# Mutating a nanobody against the sulfur relay protein TusB/DsrH

Our target is TusB/DsrH from Methylococcales, a small protein of a family that helps pass sulfur between partner proteins. The site in question spans a helical surface and neighboring strands. Every structure and binding effect we discuss comes from computation, and none has been measured.

Target sequence: MLHLVFQSPIETAILERSDSGDVIVFLENSVLRILQKGALSDSLSRQLTTNRLCVLSDDISVRGIMAEELVKGIEVIDYAELVDLTIKNTVIQSWC

Starting nanobody: DVQLVESGGGLVQPGGSLRLSCAASGDIRYILYMGWYRQAPGKQRELVATIFSGGYILYADSVKGRFTISRDNAKNTVYLQMNSLRPEDTAVYYCNANIRGSDGIFHVYWGQGTLVTVSS

This is the structural model for those sequences.
């Protein structure tokens, strides 16, 4: 299953509802929640043991976030990779 | 549910132009992207161009500078202007979209395809 996460107020609910092997992509303002120094860093590090976590490059770039500021293990992807993920996953949950 | 309807395919000479259209209708609450893939005989389907909700545009390297994708948000319609057509552009062109409906779930939709033939 693919999860597309758009809104920054979404807390741990997404992480709690994800199954092992699910892919999670952080988009738009939600990218502010995946910083190394953020409140979710320990939860995200634990999630990375069972899930692939990704962030859209353009969304961190326009917010002045460098890849090195993210929780270690989060992949930076481009728009072409995002399209590919959406095509390869039959179930795509959105979180607004 | 959602339907994608392509139009504008046909036969054209090398160096010619065609304009494809794709209209989305049905249960549409948000369109993440719309675009075009193509599949030539004996080849795998490949991305041609995609336009995202925020306006970002992808092109395949093979079509950059010759093809232009655009959209009309009021009509949920995407267009592909194909200029300087070559025999290698001969393929069935498929509209594709990633759309969230009233169920809050994104689905990937495909049109039935429109044939473009570029004959020398």
């Amino acid at each position: 299953m693919l999860h597309l996460v758009f809104q920054s107020p979404i807390e741990t609910a997404i992480l709690e509802r994800s199954d092992s092997g699910d892919v999670i992509v952080f988009l738009e303002n939600s990218v502010l929640r995946i910083l190394q120094k953020g409140a979710l860093s320990d939860s995200l590090s634990r999630q990375l043991t069972t899930n692939r976590l990704c962030v859209l490059s353009d969304d961190i770039s326009v917010r002045g976030i460098m890849a090195e500021e993210l929780v270690k293990g989060i992949e930076v992807i481009d728009y072409a990779e995002l399209v590919d993920l959406t095509i390869k996953n039959t179930v795509i949950q959105s979180w607004c | 549910d959602v339907q994608l309807v392509e139009s504008g395919g046909g036969l054209v000479q090398p160096g010619g132009s065609l304009r494809l259209s794709c209209a989305a209708s049905g249960d549409i609450r948000y369109i993440l992207y719309m675009g075009w893939y193509r599949q030539a005989p004996g080849k795998q389907r490949e991305l041609v161009a995609t336009i995202f909700s925020g306006g970002y545009i992808l092109y395949a390297d093979s079509v950059k500078g010759r093809f232009t994708i655009s959209r009309d948000n009021a009509k949920n319609t995407v267009y592909l202007q194909m200029n300087s057509l070559r025999p290698e552009d001969t393929a069935v062109y498929y509209c594709n979209a990633n759309i969230r409906g009233s169920d809050g779930i994104f689905h990937v939709y495909w049109g039935q395809g429109t044939l473009v033939t570029v004959s020398s």

Numbering runs sequentially along each chain, with no antibody scheme. At the outset, the binder's CDR2 loop meets the target's helical surface around Tyr79, its CDR1 and framework lie near target Thr86 and Ile87, and its CDR3 reaches the strand carrying target Ile92 and Ser94. Each heading names mutations in the binder, always made in the best design so far and judged against it.

## Tryptophan in place of Tyr30, tyrosine in place of Phe52

Tyr30 in CDR1 only grazes target Glu28, while Phe52 in CDR2 rests against target Tyr79 and Val83. Is this mutant a stronger binder, a weaker one, or unchanged?

A much weaker binder, by prediction, so we keep the starting design. The mutant cannot be placed on the target with confidence, leaving no contacts to interpret. Either enlarged side chain might crowd its surroundings.

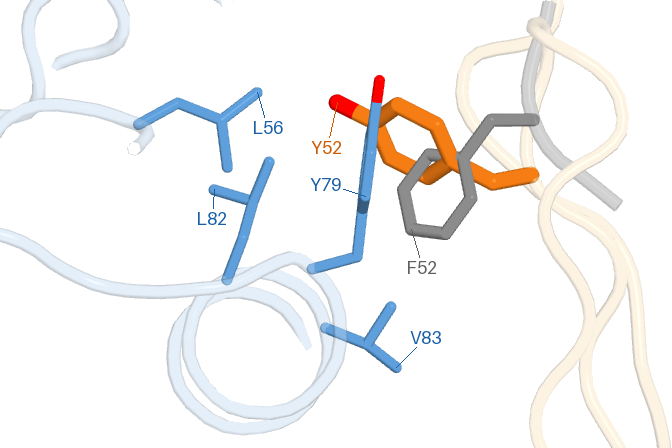
Tyrosine in place of Phe52 near target Tyr79, Leu82 and Val83, with the old side chain gray, the new one orange and the target's residues blue. Only one of the repeated predictions is pictured each time, with dashes for its possible hydrogen bonds; the text counts only contacts that most of the models share.

## Asparagine in place of Gly54, phenylalanine in place of Ile105

Gly54 in CDR2 has no lasting target contact, and Ile105 in CDR3 brushes target Ile92 and Gln93. Would this mutant lose its grip?

No, its predicted grip tightens, and both mutations carry forward. Asn54 hydrogen-bonds to target Tyr79, and Phe105 lies against target Val91 and Gln93. The amide finds a polar partner and the ring covers more strand, so either or both may help.

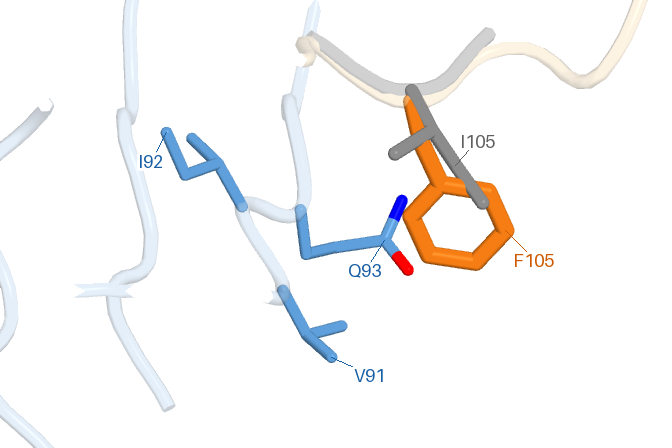
Phenylalanine in place of Ile105, beside target Val91, Ile92 and Gln93.

## Isoleucine in place of Phe52, valine in place of Tyr56

Both CDR2 rings lean on target Tyr79, and Phe52 also reaches Val83. What happens to affinity with branched side chains here?

Predicted affinity falls, and we leave both behind. The new residues still meet Tyr79, but Ile52 misses Val83, and binder Asn98 loses target Thr86. Smaller side chains probably cover this helical surface less fully.

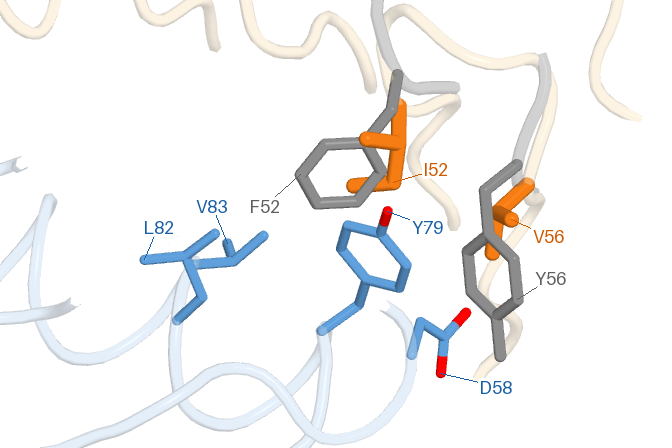
Isoleucine in place of Phe52 and valine in place of Tyr56, with target Asp58, Tyr79, Leu82 and Val83.

## Leucine in place of Asn98

Asn98 in CDR3 sits against target Thr86. Which bin takes this mutant: stronger, weaker or no change?

Stronger, in the model, and Leu98 joins the best design so far. It touches the same threonine, and as the only mutation it earns the credit. Leucine is about asparagine's size but nonpolar, so it likely spares the cost of burying an amide.

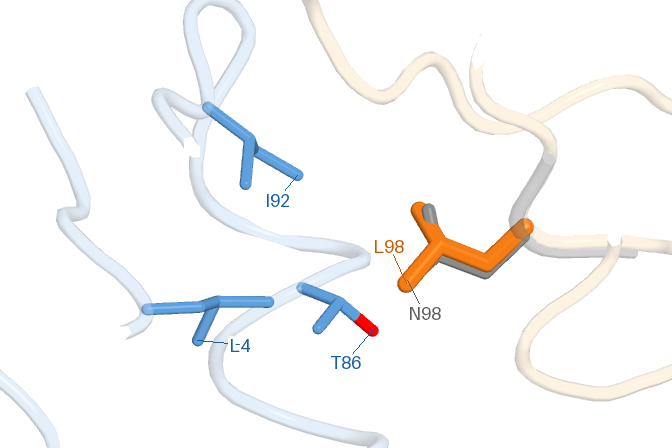
Leucine in place of Asn98, with target Leu4, Thr86 and Ile92.

## Glutamate in place of Asn96, lysine in place of Arg100

In CDR3, Asn96 skims target Ile87 and Arg100 hydrogen-bonds to target Ser94. Would these mutations loosen the binder's hold?

Yes, the hold is expected to loosen, and neither stays. Lys100 keeps the hydrogen bond, while Glu96 presses against Ile87. A carboxylate beside a hydrocarbon side chain may be costly, though we cannot separate its effect from the lysine's.

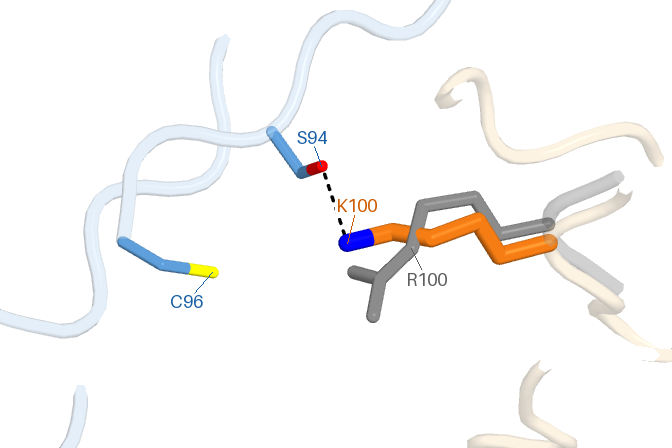
Lysine in place of Arg100, near target Ser94 and Cys96.

## Valine in place of Asn54, glutamate in place of Phe106

Asn54 hydrogen-bonds to target Tyr79. Phe106 in CDR3 nestles among target Leu4, Phe6, Ile92 and Ser94, and its backbone bonds to that of Ile92. Where does affinity go?

Computed affinity drops, so we pass over the pair. Val54 hardly reaches Tyr79. Glu106 still touches Ile92 and hydrogen-bonds to the side chain and backbone of Ser94, but gives up Leu4, Phe6 and the backbone bond to Ile92. Polar contacts seem a poor trade for a ring in this hydrophobic patch, although the lost Asn54 bond may also matter.

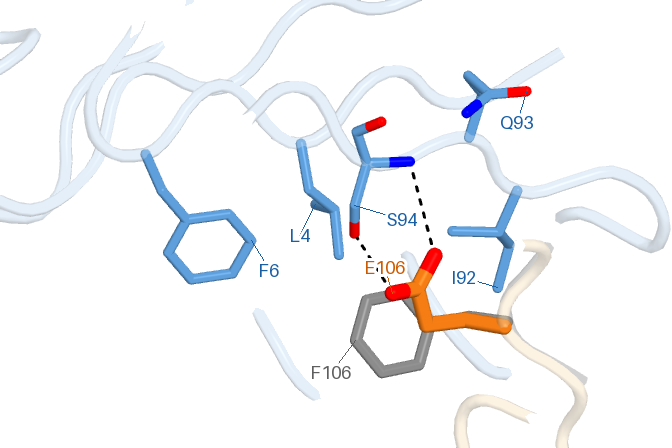
Glutamate in place of Phe106, among target Leu4, Phe6, Ile92, Gln93 and Ser94.

## Isoleucine in place of Tyr33, glutamine in place of Phe105

Tyr33 in CDR1 lies over target Val83 and Thr86 and hydrogen-bonds to the latter. Phe105 covers target Val91 and Gln93. Stronger, weaker or the same?

Far weaker, the prediction says, and both are dropped. Ile33 scarcely meets the helix, and Gln105 bonds to Gln93 but leaves Val91. Binder Arg100 also loses its bond to Ser94, and Phe106 loses Leu4 and its backbone bond to Ile92. Removing the rings appears to unsettle neighboring contacts too.

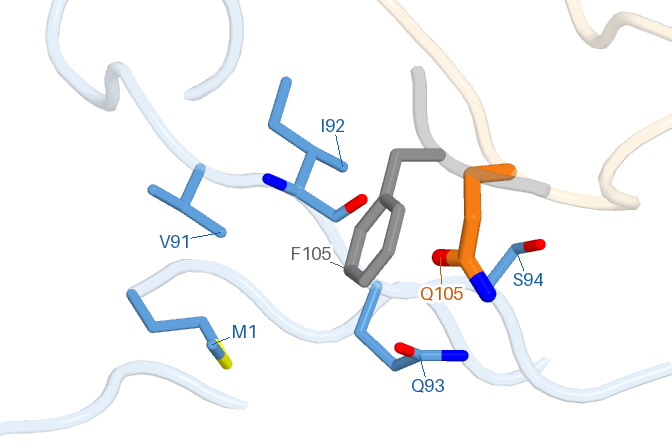
Glutamine in place of Phe105, with target Val91, Ile92, Gln93 and Ser94.

## Aspartate in place of Tyr56, phenylalanine in place of Leu58

Both CDR2 residues contact target Tyr79, and Leu58 also meets target Ala80. Would the grip slacken?

Yes, the modelled grip slackens greatly, and we keep neither. Asp56 touches and hydrogen-bonds to Tyr79 but sits near the target's Asp58, where like charges probably repel. Phe58 retains only Ala80. New framework contacts, from binder Tyr37 to Val83 and binder Leu47 to Ala80, evidently do not compensate.

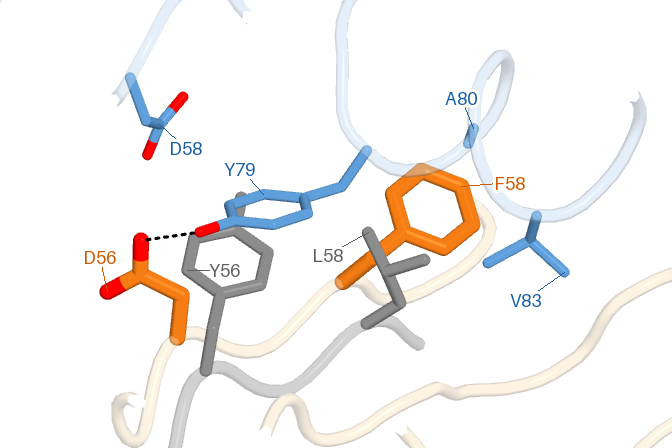
Phenylalanine in place of Leu58 and aspartate in place of Tyr56, with target Asp58, Tyr79, Ala80 and Val83.

## Tyrosine in place of Phe105, glutamine in place of Phe106

Phe105 lies along target Val91 and Gln93, and Phe106 occupies the patch around target Leu4, Phe6 and Ile92. How does affinity respond?

It is predicted to fall, so the phenylalanines remain. Tyr105 keeps the old contacts and adds target Met1. Gln106 holds on to Ile92 and bonds to Ser94 but abandons Leu4 and Phe6, and binder Arg100 loses its Ser94 bond. The vacated patch is the likelier cause, which leaves the tyrosine's own effect unknown.

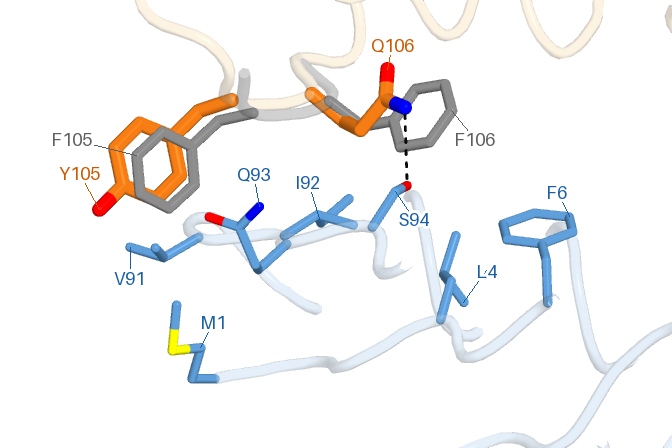
Glutamine in place of Phe106 and tyrosine in place of Phe105, with target Met1, Leu4, Phe6 and Val91 through Ser94.

## Arginine in place of Phe106

Here only the ring against target Leu4, Phe6, Ile92 and Ser94 is exchanged. Do we get a stronger binder, a weaker one, or no change?

A far weaker one is predicted, and Phe106 stays. Arg106 touches Phe6 and bonds to Ser94 but loses Leu4 and Ile92, backbone bond included. Binder Arg100 lets go of Ser94, and Phe105 of Gln93. As with glutamate and glutamine, a polar tip seems unable to replace the ring, and this time no second mutation clouds the result.

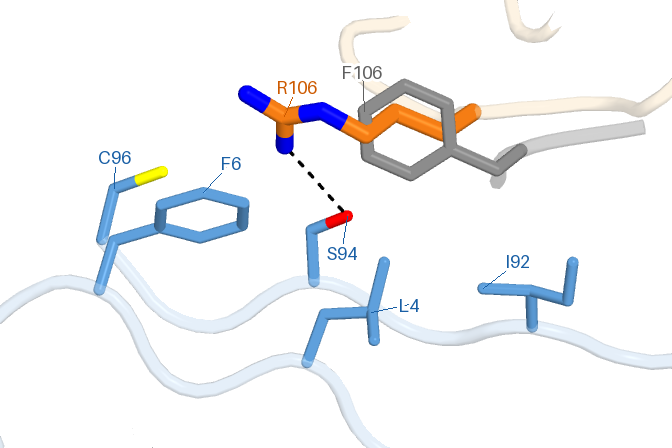
Arginine in place of Phe106, among target Leu4, Phe6, Ile92 and Ser94.

## Isoleucine in place of Tyr56, glutamate in place of Asn96

Tyr56 leans on target Tyr79, and Asn96 is just within reach of target Ile87. Would this mutant lose grip?

Yes, its computed grip loosens sharply, and it is set aside. Ile56 still meets Tyr79, and Glu96 again presses on Ile87. The contacts alone hardly explain so large a loss. Losing the ring at 56 and adding charge at 96 have each featured in a weaker prediction before, but neither has been isolated.

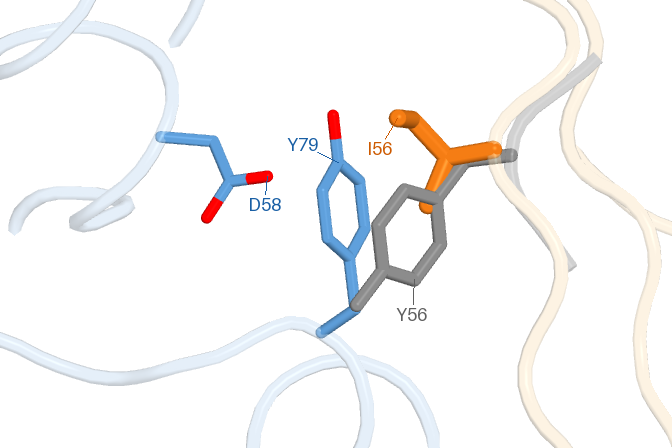
Isoleucine in place of Tyr56, near target Asp58 and Tyr79.

## Asparagine in place of Tyr33, asparagine in place of Gly104

Tyr33 spans target Val83 and Thr86, with a hydrogen bond to the threonine. Gly104 in CDR3 now only grazes target Ser94. What becomes of affinity?

Modelled affinity falls, and neither mutation is kept. Asn33 merely brushes Val83, Asn104 makes faint contact with Gln93 and Ser94, and binder Leu58 slips off Tyr79. Like isoleucine, asparagine is probably too short to do the tyrosine's job.

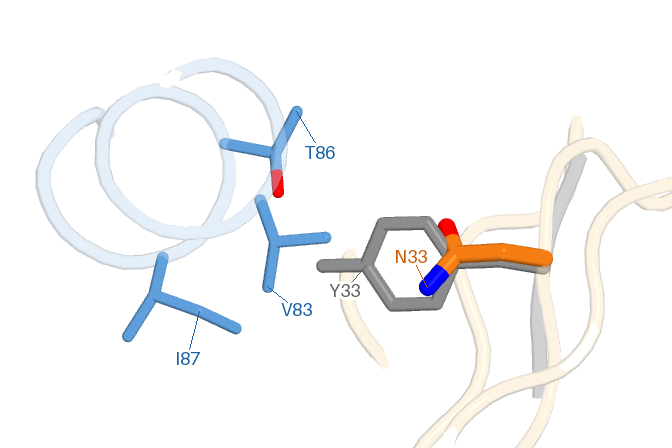
Asparagine in place of Tyr33, with target Val83, Thr86 and Ile87.

## Valine in place of Ile99, leucine in place of Arg100

In CDR3, Ile99 makes no consistent target contact, while Arg100 hydrogen-bonds to target Ser94. Which bin is it: stronger, weaker or unchanged?

Stronger, by prediction, and both enter the best design so far. Val99 remains off the target and Leu100 only skims Ser94, so the contacts do not explain the gain. The hydrogen bond is evidently dispensable here, and shedding a long, charged side chain may help the loop settle.

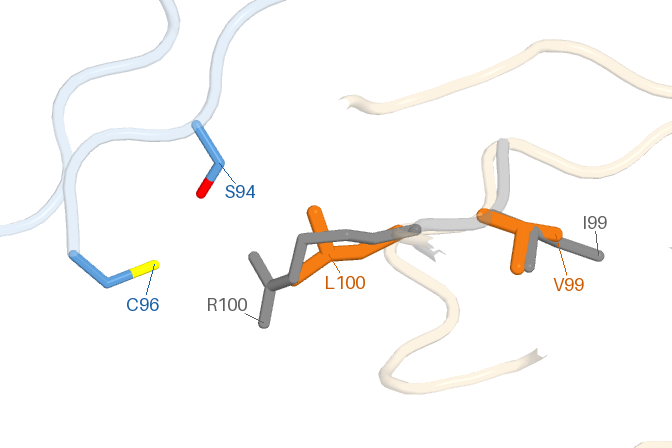
Leucine in place of Arg100 and valine in place of Ile99, with target Ser94 and Cys96.

## Glycine in place of Leu98, asparagine in place of Phe105

Leu98 rests on target Thr86, and Phe105 on target Val91 and Gln93. Would the binder's hold weaken?

Yes, the predicted hold weakens greatly, and we discard the pair. Neither new residue stays in touch with the target. Binder Phe106 picks up Thr86 but loses Phe6 and Ser94, and binder Leu32 also loses Phe6. Removing so much nonpolar bulk probably lets CDR3 shift.

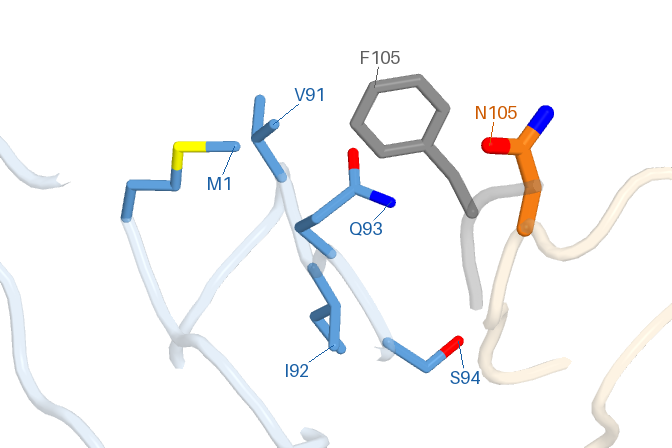
Asparagine in place of Phe105, near target Val91, Ile92, Gln93 and Ser94.

## Lysine in place of His107

His107 in CDR3 has no regular contact with the target. What happens to affinity?

Predicted affinity holds about steady, and His107 is retained. Lysine finds no partner either, which suggests that this side chain points away from the interface.

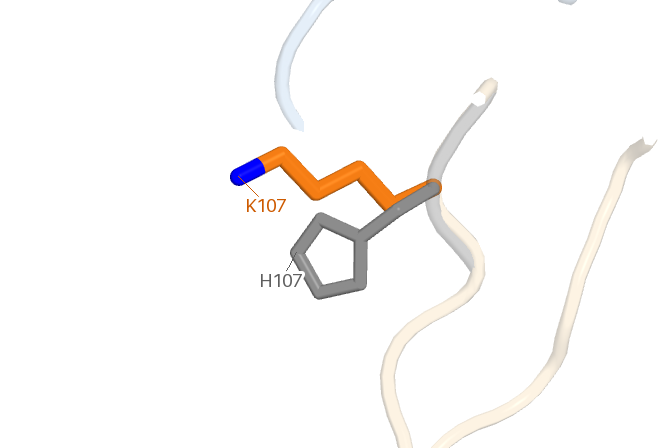
Lysine in place of His107, with no target residue close enough to draw.

## Leucine in place of Gly101, glutamine in place of Val108

In CDR3, Gly101 stays clear of the target and Val108 touches target Thr86. Is the mutant stronger, weaker or no different?

Stronger, as modelled, and both mutations carry forward. Gln108 hydrogen-bonds to the backbone of Thr86, which valine's side chain cannot do. Leu101 makes no lasting contact but might restrict the loop's flexibility, so the credit remains undivided.

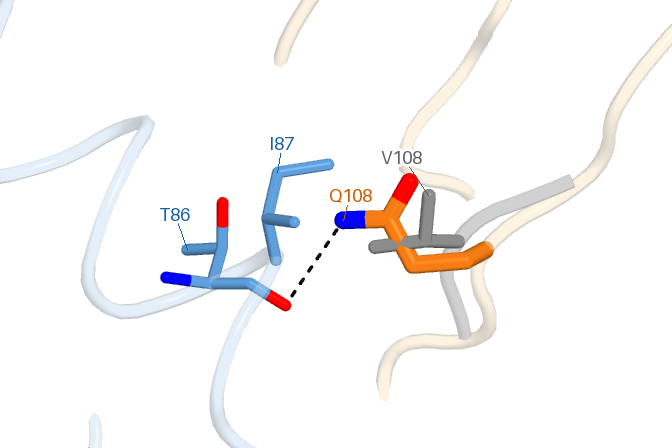
Glutamine in place of Val108, beside target Thr86 and Ile87.

## Isoleucine in place of Phe105, isoleucine in place of His107

Phe105 covers target Val91 and Gln93, while His107 sits off the interface. Would this mutant lose its grip?

Yes, its grip is expected to loosen, and neither mutation stays. Ile105 keeps Gln93 but misses Val91, and Ile107 finds no steady partner. Since position 107 tolerated lysine, the missing ring is the likelier cause.

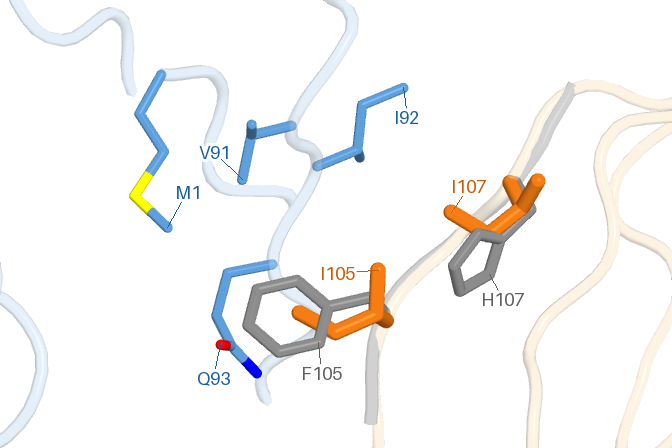
Isoleucine in place of Phe105, with target Met1, Val91, Ile92 and Gln93.

## What this target wants from a binder

The best design overall carries Asn54, Leu98, Val99, Leu100, Leu101, Phe105 and Gln108. It is predicted to bind far better than the starting nanobody, with a confidently modelled interface.

Final nanobody: DVQLVESGGGLVQPGGSLRLSCAASGDIRYILYMGWYRQAPGKQRELVATIFSNGYILYADSVKGRFTISRDNAKNTVYLQMNSLRPEDTAVYYCNALVLLSDGFFHQYWGQGTLVTVSS

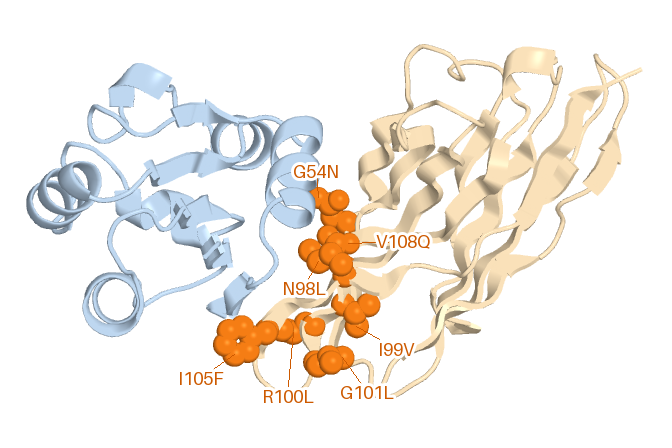
The whole final complex, with the target pale blue, the binder pale orange and the side chains that differ from the start as orange spheres.

Along the target's strands, the predictions favor aromatic rings in CDR3. Binder Phe106 fills the hydrophobic patch of target Leu4, Phe6 and Ile92, and Phe105 covers target Val91 and Gln93. Backbone hydrogen bonds from binder Phe106 to Ile92, and from Gly104 to Gln93 and Ser94, align the loop, with binder Leu100 resting against Ser94.

On the helical surface, they favor binder Tyr33 over target Val83 and Thr86, and the nonpolar Leu98 against Thr86. Binder Phe52, Tyr56 and Leu58 surround target Tyr79, while framework Tyr37 and Trp110 cover target Ile87. Amides appear useful where they can reach a partner, as binder Asn54 does with Tyr79 and Gln108 with the Thr86 backbone. Most of these preferences rest on paired mutations, with those at 98 and 106 the best isolated.

Above all, the predictions argue against polar or charged side chains at binder position 106. More tentatively, they disfavor shrinking the rings at 33, 52, 56 and 105, and placing an acid beside the target's Asp58 or Ile87. On this target, a new hydrogen bond seems a poor exchange for a well-seated ring.